Biochemist: What surface does the binder cover on this target, the small ribosomal subunit protein bS20 from Verrucomicrobiota?

Structural biologist: A helical face, rich in lysine and arginine, with some glutamates and hydrophobic side chains among them. Its structures, and the effect of every swap, come from computational predictions assessed at the interface, with nothing measured.

Biochemist: The target sequence is: MANTKSALKNIRKNKARYLQNRSVSSRLKTLEKKFLSAVEEKNGELAKEISTSLISALDKAQKNNLVHANKVSRKKSRCAQLLGGLSA

The starting binder, a nanobody, is: QVQLVESGGGLVQPGGSLRLSCVDSRSIDLLDMMNWYRQAPGKERELVAALIGETVKMYADSVKGRFTISRDNAKNTVYLQMRDLKPEDTAVYYCNLDSLDDDGDSPWGQGTQVTVSS

Computed backbone of the complex, before any changes:
């Protein structure tokens, strides 16, 4: 078929994008779990440290159109709420 | 469909125990927050307990050590186990889902009455 070379290039490009997006999503979930674990242990210093990495990962996911801005904003706000509960 | 139904209230003597139930049929994001509130007559509704995800539990100071929030994922049910109940715990108790998704807000239900005789 006349478009076989173009079709193969598109498949390779789509596979690379999929793998990068999966890596970004997997890191987000990992950071969220670590953050919640630190909050559960009442380790405010660790929770704050992880929250910085989590916010950065959320911003990257938003820039890559993997997470909508409204959901990113809500996740950041929830993280701040949980951190505020530890600072006493 | 989000329909939160509270149950398990009743009349109990001081020092008694009750377990409240809140049925929630929604999928939960790791950072979604299930809350228990209470409202005594003439007072504003106040947050009593919250469960974030499956593990992080937060309590109002007035109930720490006496109330326990938990979740049974197989039944999509969140519980509030209340022990050592006091007259000041008398209120209508409500559960509420604070979802990170916009379209999942649960309206306030009818609540469940807890009355501690005094």
């Amino acid at each position: 078929m006349a478009n076989t070379k173009s079709a193969l290039k598109n498949i390779r490009k789509n596979k690379a994008r999929y793998l990068q997006n999966r890596s970004v999503s997997s890191r987000l979930k990992t950071l969220e779990k670590k953050f919640l674990s630190a909050v559960e242990e009442k380790n405010g210093e660790l929770a704050k440290e992880i929250s910085t990495s989590l916010i950065s990962a959320l911003d990257k996911a938003q820039k890559n159109n993997l997470v909508h801005a409204n959901k990113v904003s809500r996740k950041k706000s929830r993280c701040a709420q949980l951190l505020g509960g530890l600072s006493a | 469909q989000v329909q939160l139904v509270e149950s398990g209230g009743g009349l109990v003597q001081p020092g008694g125990s009750l377990r409240l139930s809140c049925v929630d049929s929604r999928s939960i994001d790791l950072l979604d927050m299930m809350n228990w509130y209470r409202q005594a007559p003439g007072k504003e509704r106040e947050l009593v307990a919250a469960l974030i995800g499956e593990t992080v539990k937060m309590y109002a100071d007035s109930v720490k050590g006496r109330f326990t929030i938990s979740r049974d994922n197989a039944k999509n049910t969140v519980y509030l186990q209340m022990r050592d109940l006091k007259p000041e715990d008398t209120a209508v108790y409500y559960c509420n889902l604070d979802s990170l998704d916009d379209d999942g807000d649960s309206p306030w239900g009818q609540g469940t009455q807890v009355t501690v005789s005094s």

Structural biologist: Numbering runs sequentially along each chain, without an antibody scheme. Each step changes the parent, meaning the best binder so far. The starting one has no reliable pose, so its residues have no contacts we can name.

Biochemist: Will aspartate 102 to tryptophan, in CDR3, let the binder engage the target more strongly?

Structural biologist: No, less strongly, by the prediction. The pose remains uncertain, so contacts offer no explanation, and the parent stays.

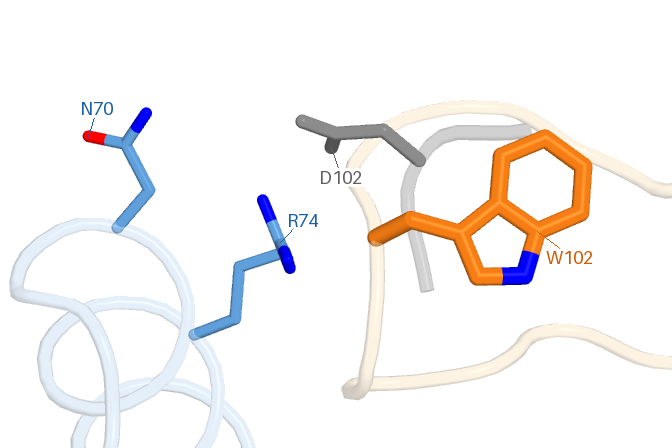
Aspartate 102 to tryptophan near target Asn70 and Arg74, with the old side chain gray, the new one orange and target residues blue. The close-ups each come from a single predicted structure, whose polar contacts are dashed; the text counts only contacts that most of the models share.

Biochemist: How does leucine 100 to arginine, also in CDR3, alter recognition?

Structural biologist: Predicted recognition worsens, again without a settled pose. Added positive charge may suit this basic target poorly, but that is only an inference.

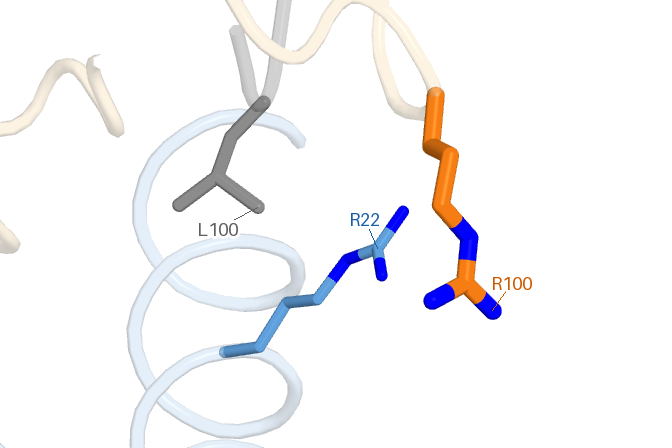
Leucine 100 to arginine near target Arg22, with the old binder laid onto the new pose.

Biochemist: Aspartate 98 to asparagine, in the same loop: good idea or bad idea for binding?

Structural biologist: Bad idea; predicted binding drops. The swap removes a negative charge while keeping the shape, though there is no dependable pose to show what that charge does.

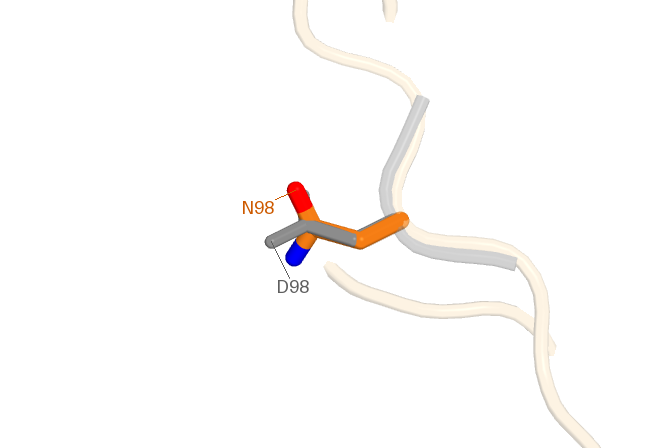
Aspartate 98 to asparagine, with the old binder laid onto the new pose and no target residue close enough to draw.

Biochemist: Would valine 56 to isoleucine, in CDR2, tighten or loosen the grip?

Structural biologist: Loosen it, the model says. The side chain grows by just one carbon, and the placement is too uncertain to say why that hurts.

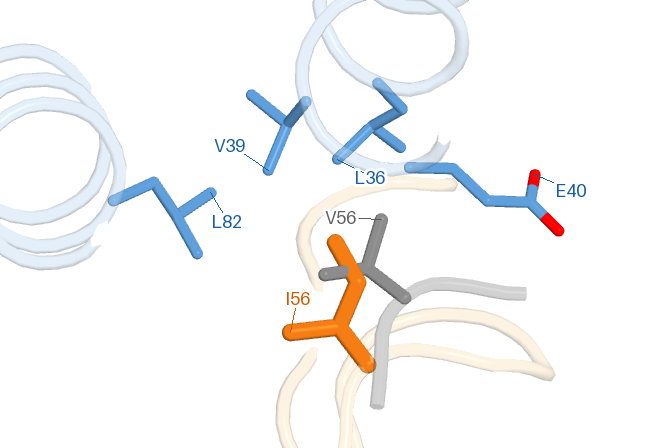
Valine 56 to isoleucine beside target Leu36, Val39, Glu40 and Leu82.

Biochemist: Take aspartate 29 to valine in CDR1, with aspartate 98 to asparagine and aspartate 101 to glutamate in CDR3. Will the binder engage more strongly?

Structural biologist: No, it is expected to engage less strongly. It loses negative charge and still finds no clear pose, but no single swap can be blamed.

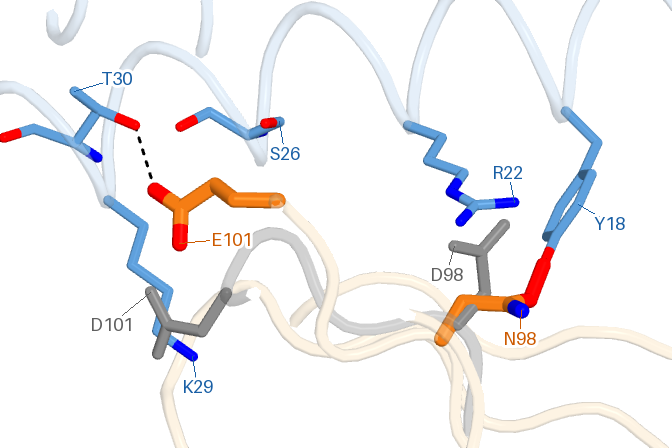
Aspartate 101 to glutamate and aspartate 98 to asparagine near target Tyr18, Arg22, Ser26, Lys29 and Thr30, with the old binder laid onto the new pose.

Biochemist: How is recognition altered by isoleucine 52 to leucine in CDR2, together with aspartate 98 to tyrosine and aspartate 101 to tryptophan?

Structural biologist: It worsens in the prediction. Trading these acids for aromatic rings, alongside the leucine, yields no trustworthy pose, so the starting binder remains the parent.

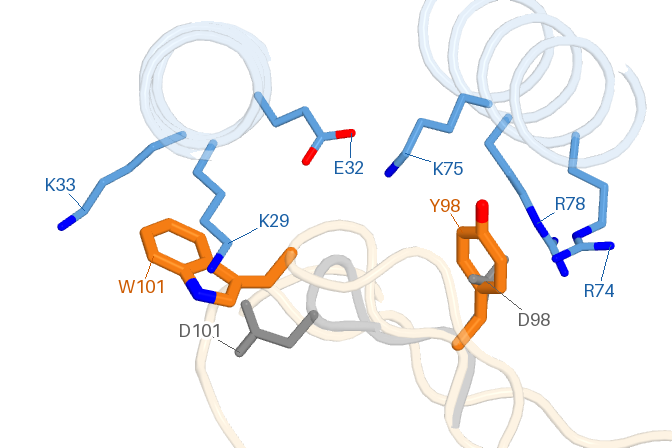
Aspartate 101 to tryptophan and aspartate 98 to tyrosine near target Lys29, Glu32, Lys33, Arg74, Lys75 and Arg78, with the old binder laid onto the new pose.

Biochemist: Leucine 31 to phenylalanine, in CDR1: good or bad for binding?

Structural biologist: Good; predicted affinity rises, and a credible pose appears. Binder Phe31 lies against target Glu32, Phe35, Leu36, Lys75, Arg78 and Cys79, and its backbone hydrogen-bonds to Arg78. The broad ring probably fills a hydrophobic patch between helices better than leucine can, anchoring the binder. This becomes the parent.

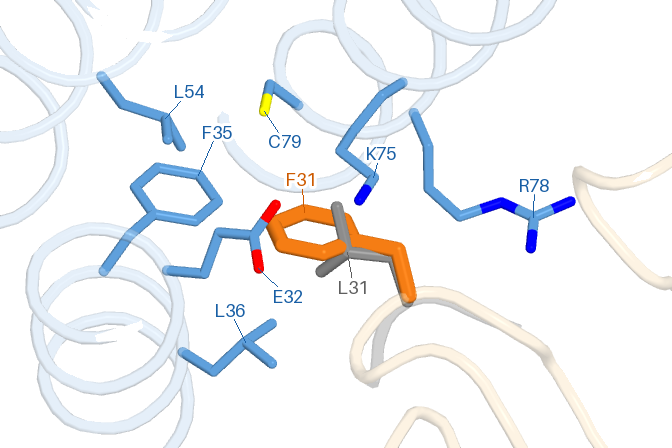
Leucine 31 to phenylalanine among target Glu32, Phe35, Leu36, Leu54, Lys75, Arg78 and Cys79.

Biochemist: In that pose, binder Leu100 rests on target Lys71, Arg74 and Lys75, with a backbone hydrogen bond to Arg74. Would leucine 100 to threonine tighten or loosen the grip?

Structural biologist: Tighten it, as modelled, and the swap is kept. Thr100 retains Lys71 and Lys75 but gives up the Arg74 contacts, while binder Phe31 now reaches target Leu54. A compact, branched residue may let the anchor seat more deeply.

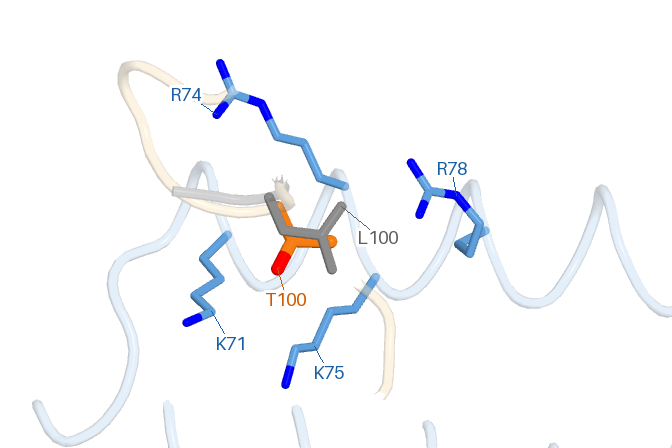
Leucine 100 to threonine beside target Lys71, Arg74, Lys75 and Arg78.

Biochemist: With Thr100 against the target's Lys71 and Lys75, will threonine 100 to asparagine strengthen engagement?

Structural biologist: No, predicted engagement weakens and the pose becomes uncertain. Being small and polar seems insufficient; threonine's branching and methyl group may suit the lysines' carbon chains. Threonine stays.

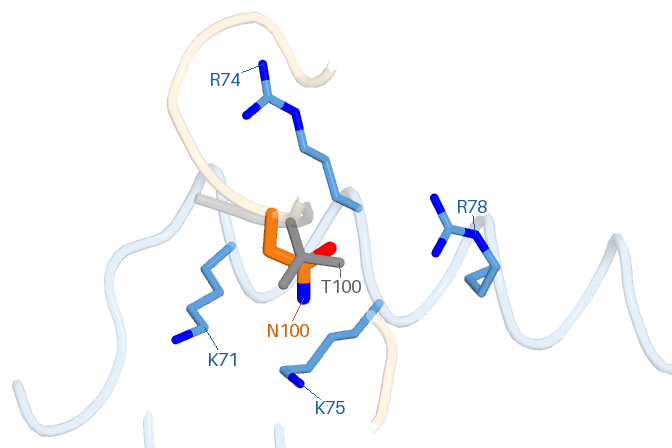
Threonine 100 to asparagine near target Lys71, Arg74, Lys75 and Arg78.

Biochemist: Binder Val56 touches target Leu36 and Val39, while Ser99 and Asp103 in CDR3 only graze target Arg74. How do valine 56 to tyrosine, serine 99 to threonine and aspartate 103 to asparagine together alter recognition?

Structural biologist: Computed recognition worsens, and no firm pose survives. Tyrosine might crowd the site that valine fits, but the other swaps could equally be responsible. None is kept.

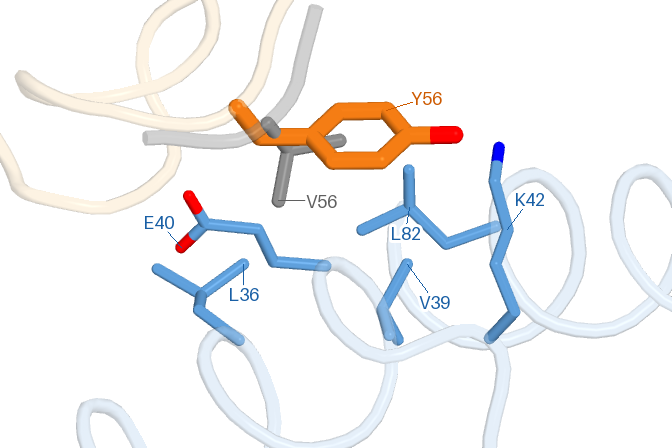
Valine 56 to tyrosine near target Leu36, Val39, Glu40, Lys42 and Leu82.

Biochemist: Binder Leu30, next to the anchor, leans on target Lys33. Is leucine 30 to proline a good idea or a bad one?

Structural biologist: A good one; expected affinity rises, giving a new parent. Pro30 spreads across target Lys29, Glu32 and Lys33, and binder Ile52 picks up target Leu36. Target Lys71 loses its salt bridge to binder Asp29 and its contact with Thr100. Proline restricts the backbone, so it may hold CDR1 in a shape that presents Phe31 well.

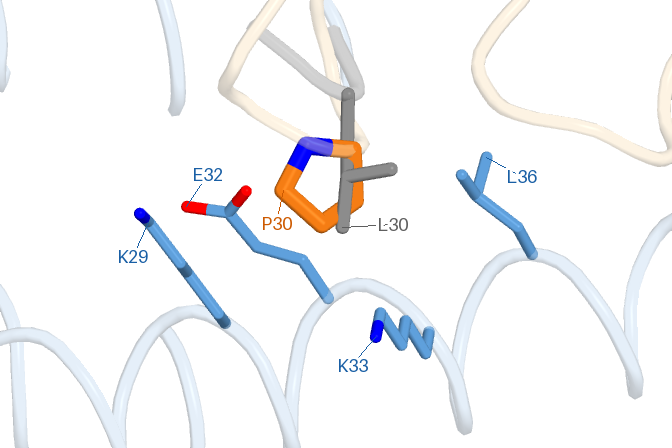
Leucine 30 to proline beside target Lys29, Glu32, Lys33 and Leu36.

Biochemist: Binder Asp102 now forms a salt bridge with target Arg74. On this parent, would aspartate 102 to tryptophan tighten or loosen the grip?

Structural biologist: Loosen it sharply, in the prediction, leaving no reliable pose. Tryptophan cannot make that salt bridge, and this parent may depend on it or fail to accommodate the ring. The swap is dropped.

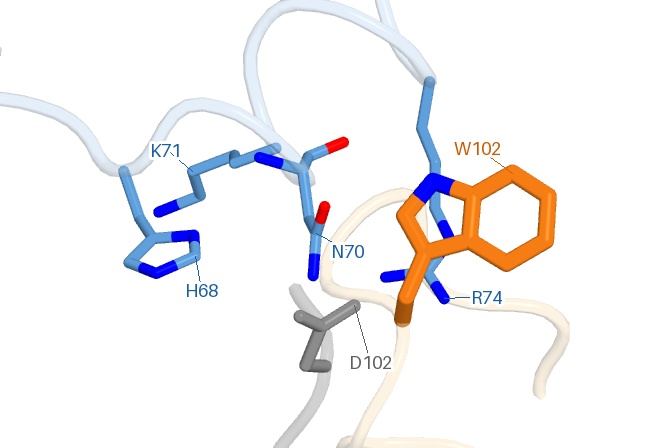
Aspartate 102 to tryptophan near target His68, Asn70, Lys71 and Arg74, with the variant laid onto the earlier design's pose.

Biochemist: Binder Thr55, in CDR2, sits against target Glu40. Will threonine 55 to arginine let it engage more strongly?

Structural biologist: No, about as strongly, the model suggests. Arg55 keeps the contact and adds a salt bridge to Glu40, which binder Val56 now touches too. Binder Thr100 hydrogen-bonds to target Lys75, and the Asp102 backbone to target Arg74. An exposed ion pair may barely repay the cost of shedding water and ordering a long side chain. The parent stays.

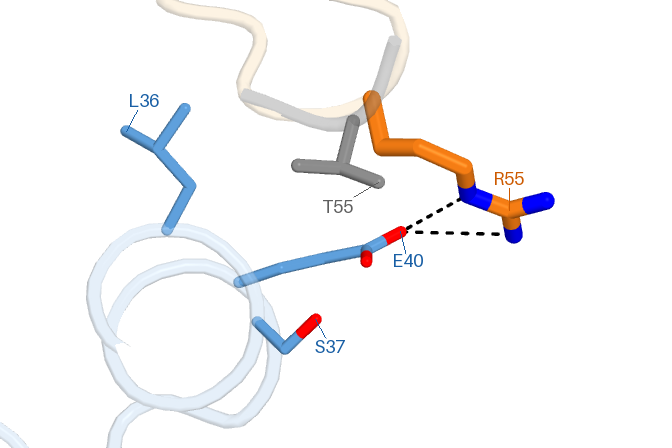
Threonine 55 to arginine near target Leu36, Ser37 and Glu40.

Biochemist: Binder Asp29 pairs with target Lys75 but lies near the like-charged target Glu32. What does aspartate 29 to glycine do to recognition?

Structural biologist: Predicted recognition worsens. Gly29 makes no lasting contact, and binder Asp98 loses a backbone hydrogen bond to target Arg78. Binder Asp101 and Thr100 form new bonds to Lys75, and Thr100 touches Arg78, without making up the difference. The original salt bridge probably outweighs the repulsion, and glycine may also slacken the loop. Aspartate stays.

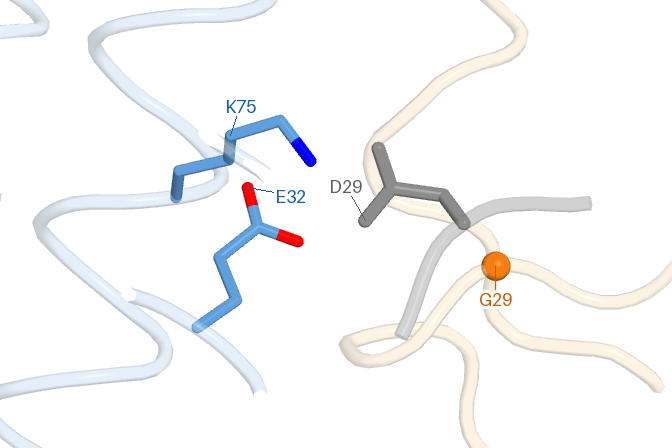
Aspartate 29 to glycine beside target Glu32 and Lys75.

Biochemist: Binder Thr100 currently lies along target Arg74 and Lys75. Threonine 100 to aspartate: good idea or bad idea?

Structural biologist: Bad idea; modelled binding drops steeply and the pose is no longer dependable. Despite its positive neighbours, this position seems to need threonine's shape, which asparagine also lacks. Another acid in an already acidic loop may add repulsion. We keep threonine.

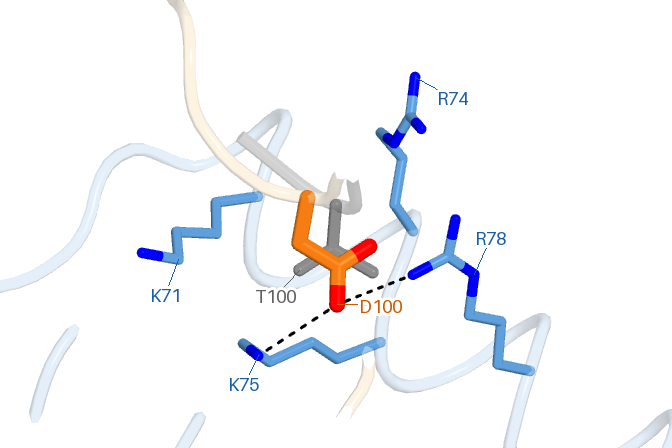
Threonine 100 to aspartate near target Lys71, Arg74, Lys75 and Arg78.

Biochemist: Binder Met33 in CDR1 brushes target Arg78, Thr55 meets target Glu40, and Val56 meets target Leu36 and Val39. Would methionine 33 to tyrosine, threonine 55 to tyrosine and valine 56 to methionine tighten or loosen the grip?

Structural biologist: Loosen it greatly, by the prediction, with no convincing pose left. All the new side chains are larger, so crowding is plausible, although their effects cannot be separated. The parent is unchanged.

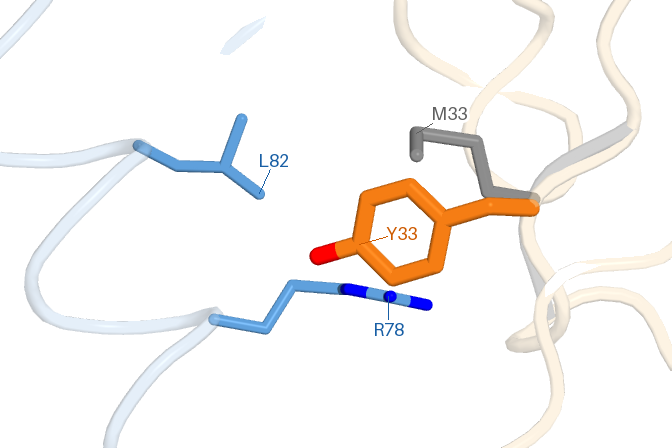
Methionine 33 to tyrosine near target Arg78 and Leu82, with the variant laid onto the earlier design's pose.

Biochemist: Binder Ile52 contacts target Leu36 and Leu82, Glu54 in CDR2 has no steady partner, and Asp102 pairs with target Arg74. Will isoleucine 52 to valine, glutamate 54 to aspartate and aspartate 102 to tryptophan together strengthen engagement?

Structural biologist: Yes, predicted engagement is stronger, and all are carried forward. Val52 keeps both leucines, Asp54 still has no partner, and Trp102 only skims Arg74. Binder Val56 gains target Glu40, Met58 gains target Leu82, and Thr100 hydrogen-bonds to target Lys75. Shorter side chains may let CDR2 settle closer. Tryptophan alone fares far worse on the same parent, so its effect appears to depend on its companions, and no single swap earns the credit.

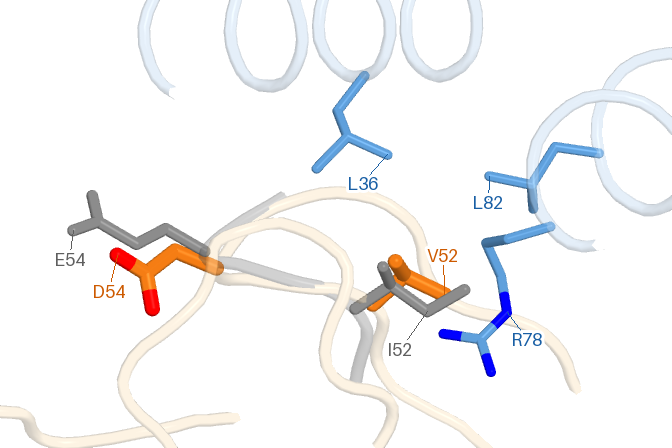
Isoleucine 52 to valine and glutamate 54 to aspartate near target Leu36, Arg78 and Leu82.

Biochemist: Binder Asp98 forms a salt bridge with target Arg78. How does aspartate 98 to tryptophan alter recognition?

Structural biologist: It worsens considerably in the model. Trp98 holds Arg78 only through a backbone hydrogen bond. Binder Met58 leaves target Leu82, and Thr100 loses target Arg74 and its hydrogen bond to Lys75, while Asp29 and Thr100 regain target Lys71. The charge pair probably helps position the whole interface, consistent with every other variant lacking Asp98 falling behind. The swap is rejected.

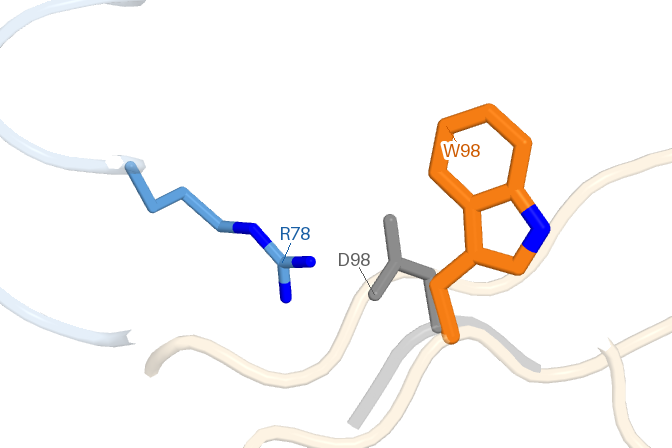
Aspartate 98 to tryptophan beside target Arg78.

Biochemist: Which design comes out best overall?

Structural biologist: The one combining Pro30, Phe31, Val52, Asp54, Thr100 and Trp102. It is predicted to bind far better than the start, with a confidently modelled interface.

Its sequence is: QVQLVESGGGLVQPGGSLRLSCVDSRSIDPFDMMNWYRQAPGKERELVAALVGDTVKMYADSVKGRFTISRDNAKNTVYLQMRDLKPEDTAVYYCNLDSTDWDGDSPWGQGTQVTVSS

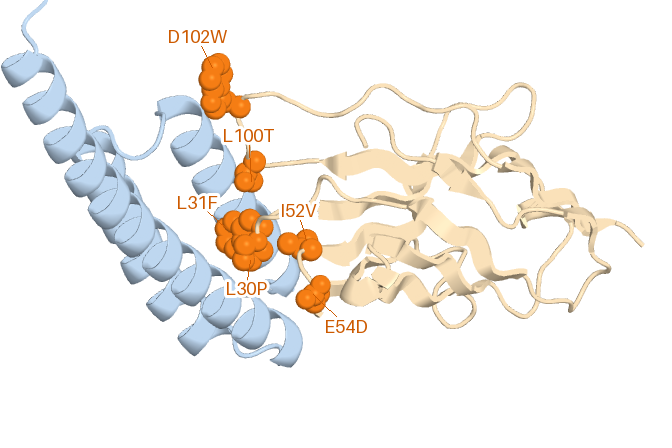
The whole final complex, with the target pale blue, the binder pale orange and side chains that differ from the start as orange spheres.

Biochemist: So what does this target want from a binder?

Structural biologist: The predictions favor an aromatic anchor at binder position 31, against target Phe35, Leu36, Leu54 and Cys79, with proline beside it at 30. In CDR2 they favor modest hydrophobic side chains: Val52, Val56 and Met58 together cover target Leu36, Val39 and Leu82.

Around that core they favor specifically placed acids, with binder Asp29 pairing with target Lys75, Asp98 with Arg78 and Asp101 with Lys71, though position 101 is never changed alone. Position 100 does best with threonine, lying along target Arg74 and Lys75.

They argue against removing the acids at 29 and 98, against arginine, asparagine or aspartate at 100, and more tentatively against enlarging 56. Tryptophan at 102 is favored only alongside the CDR2 swaps. An opposite charge nearby is no guarantee either: a new salt bridge to target Glu40 brings no predicted gain.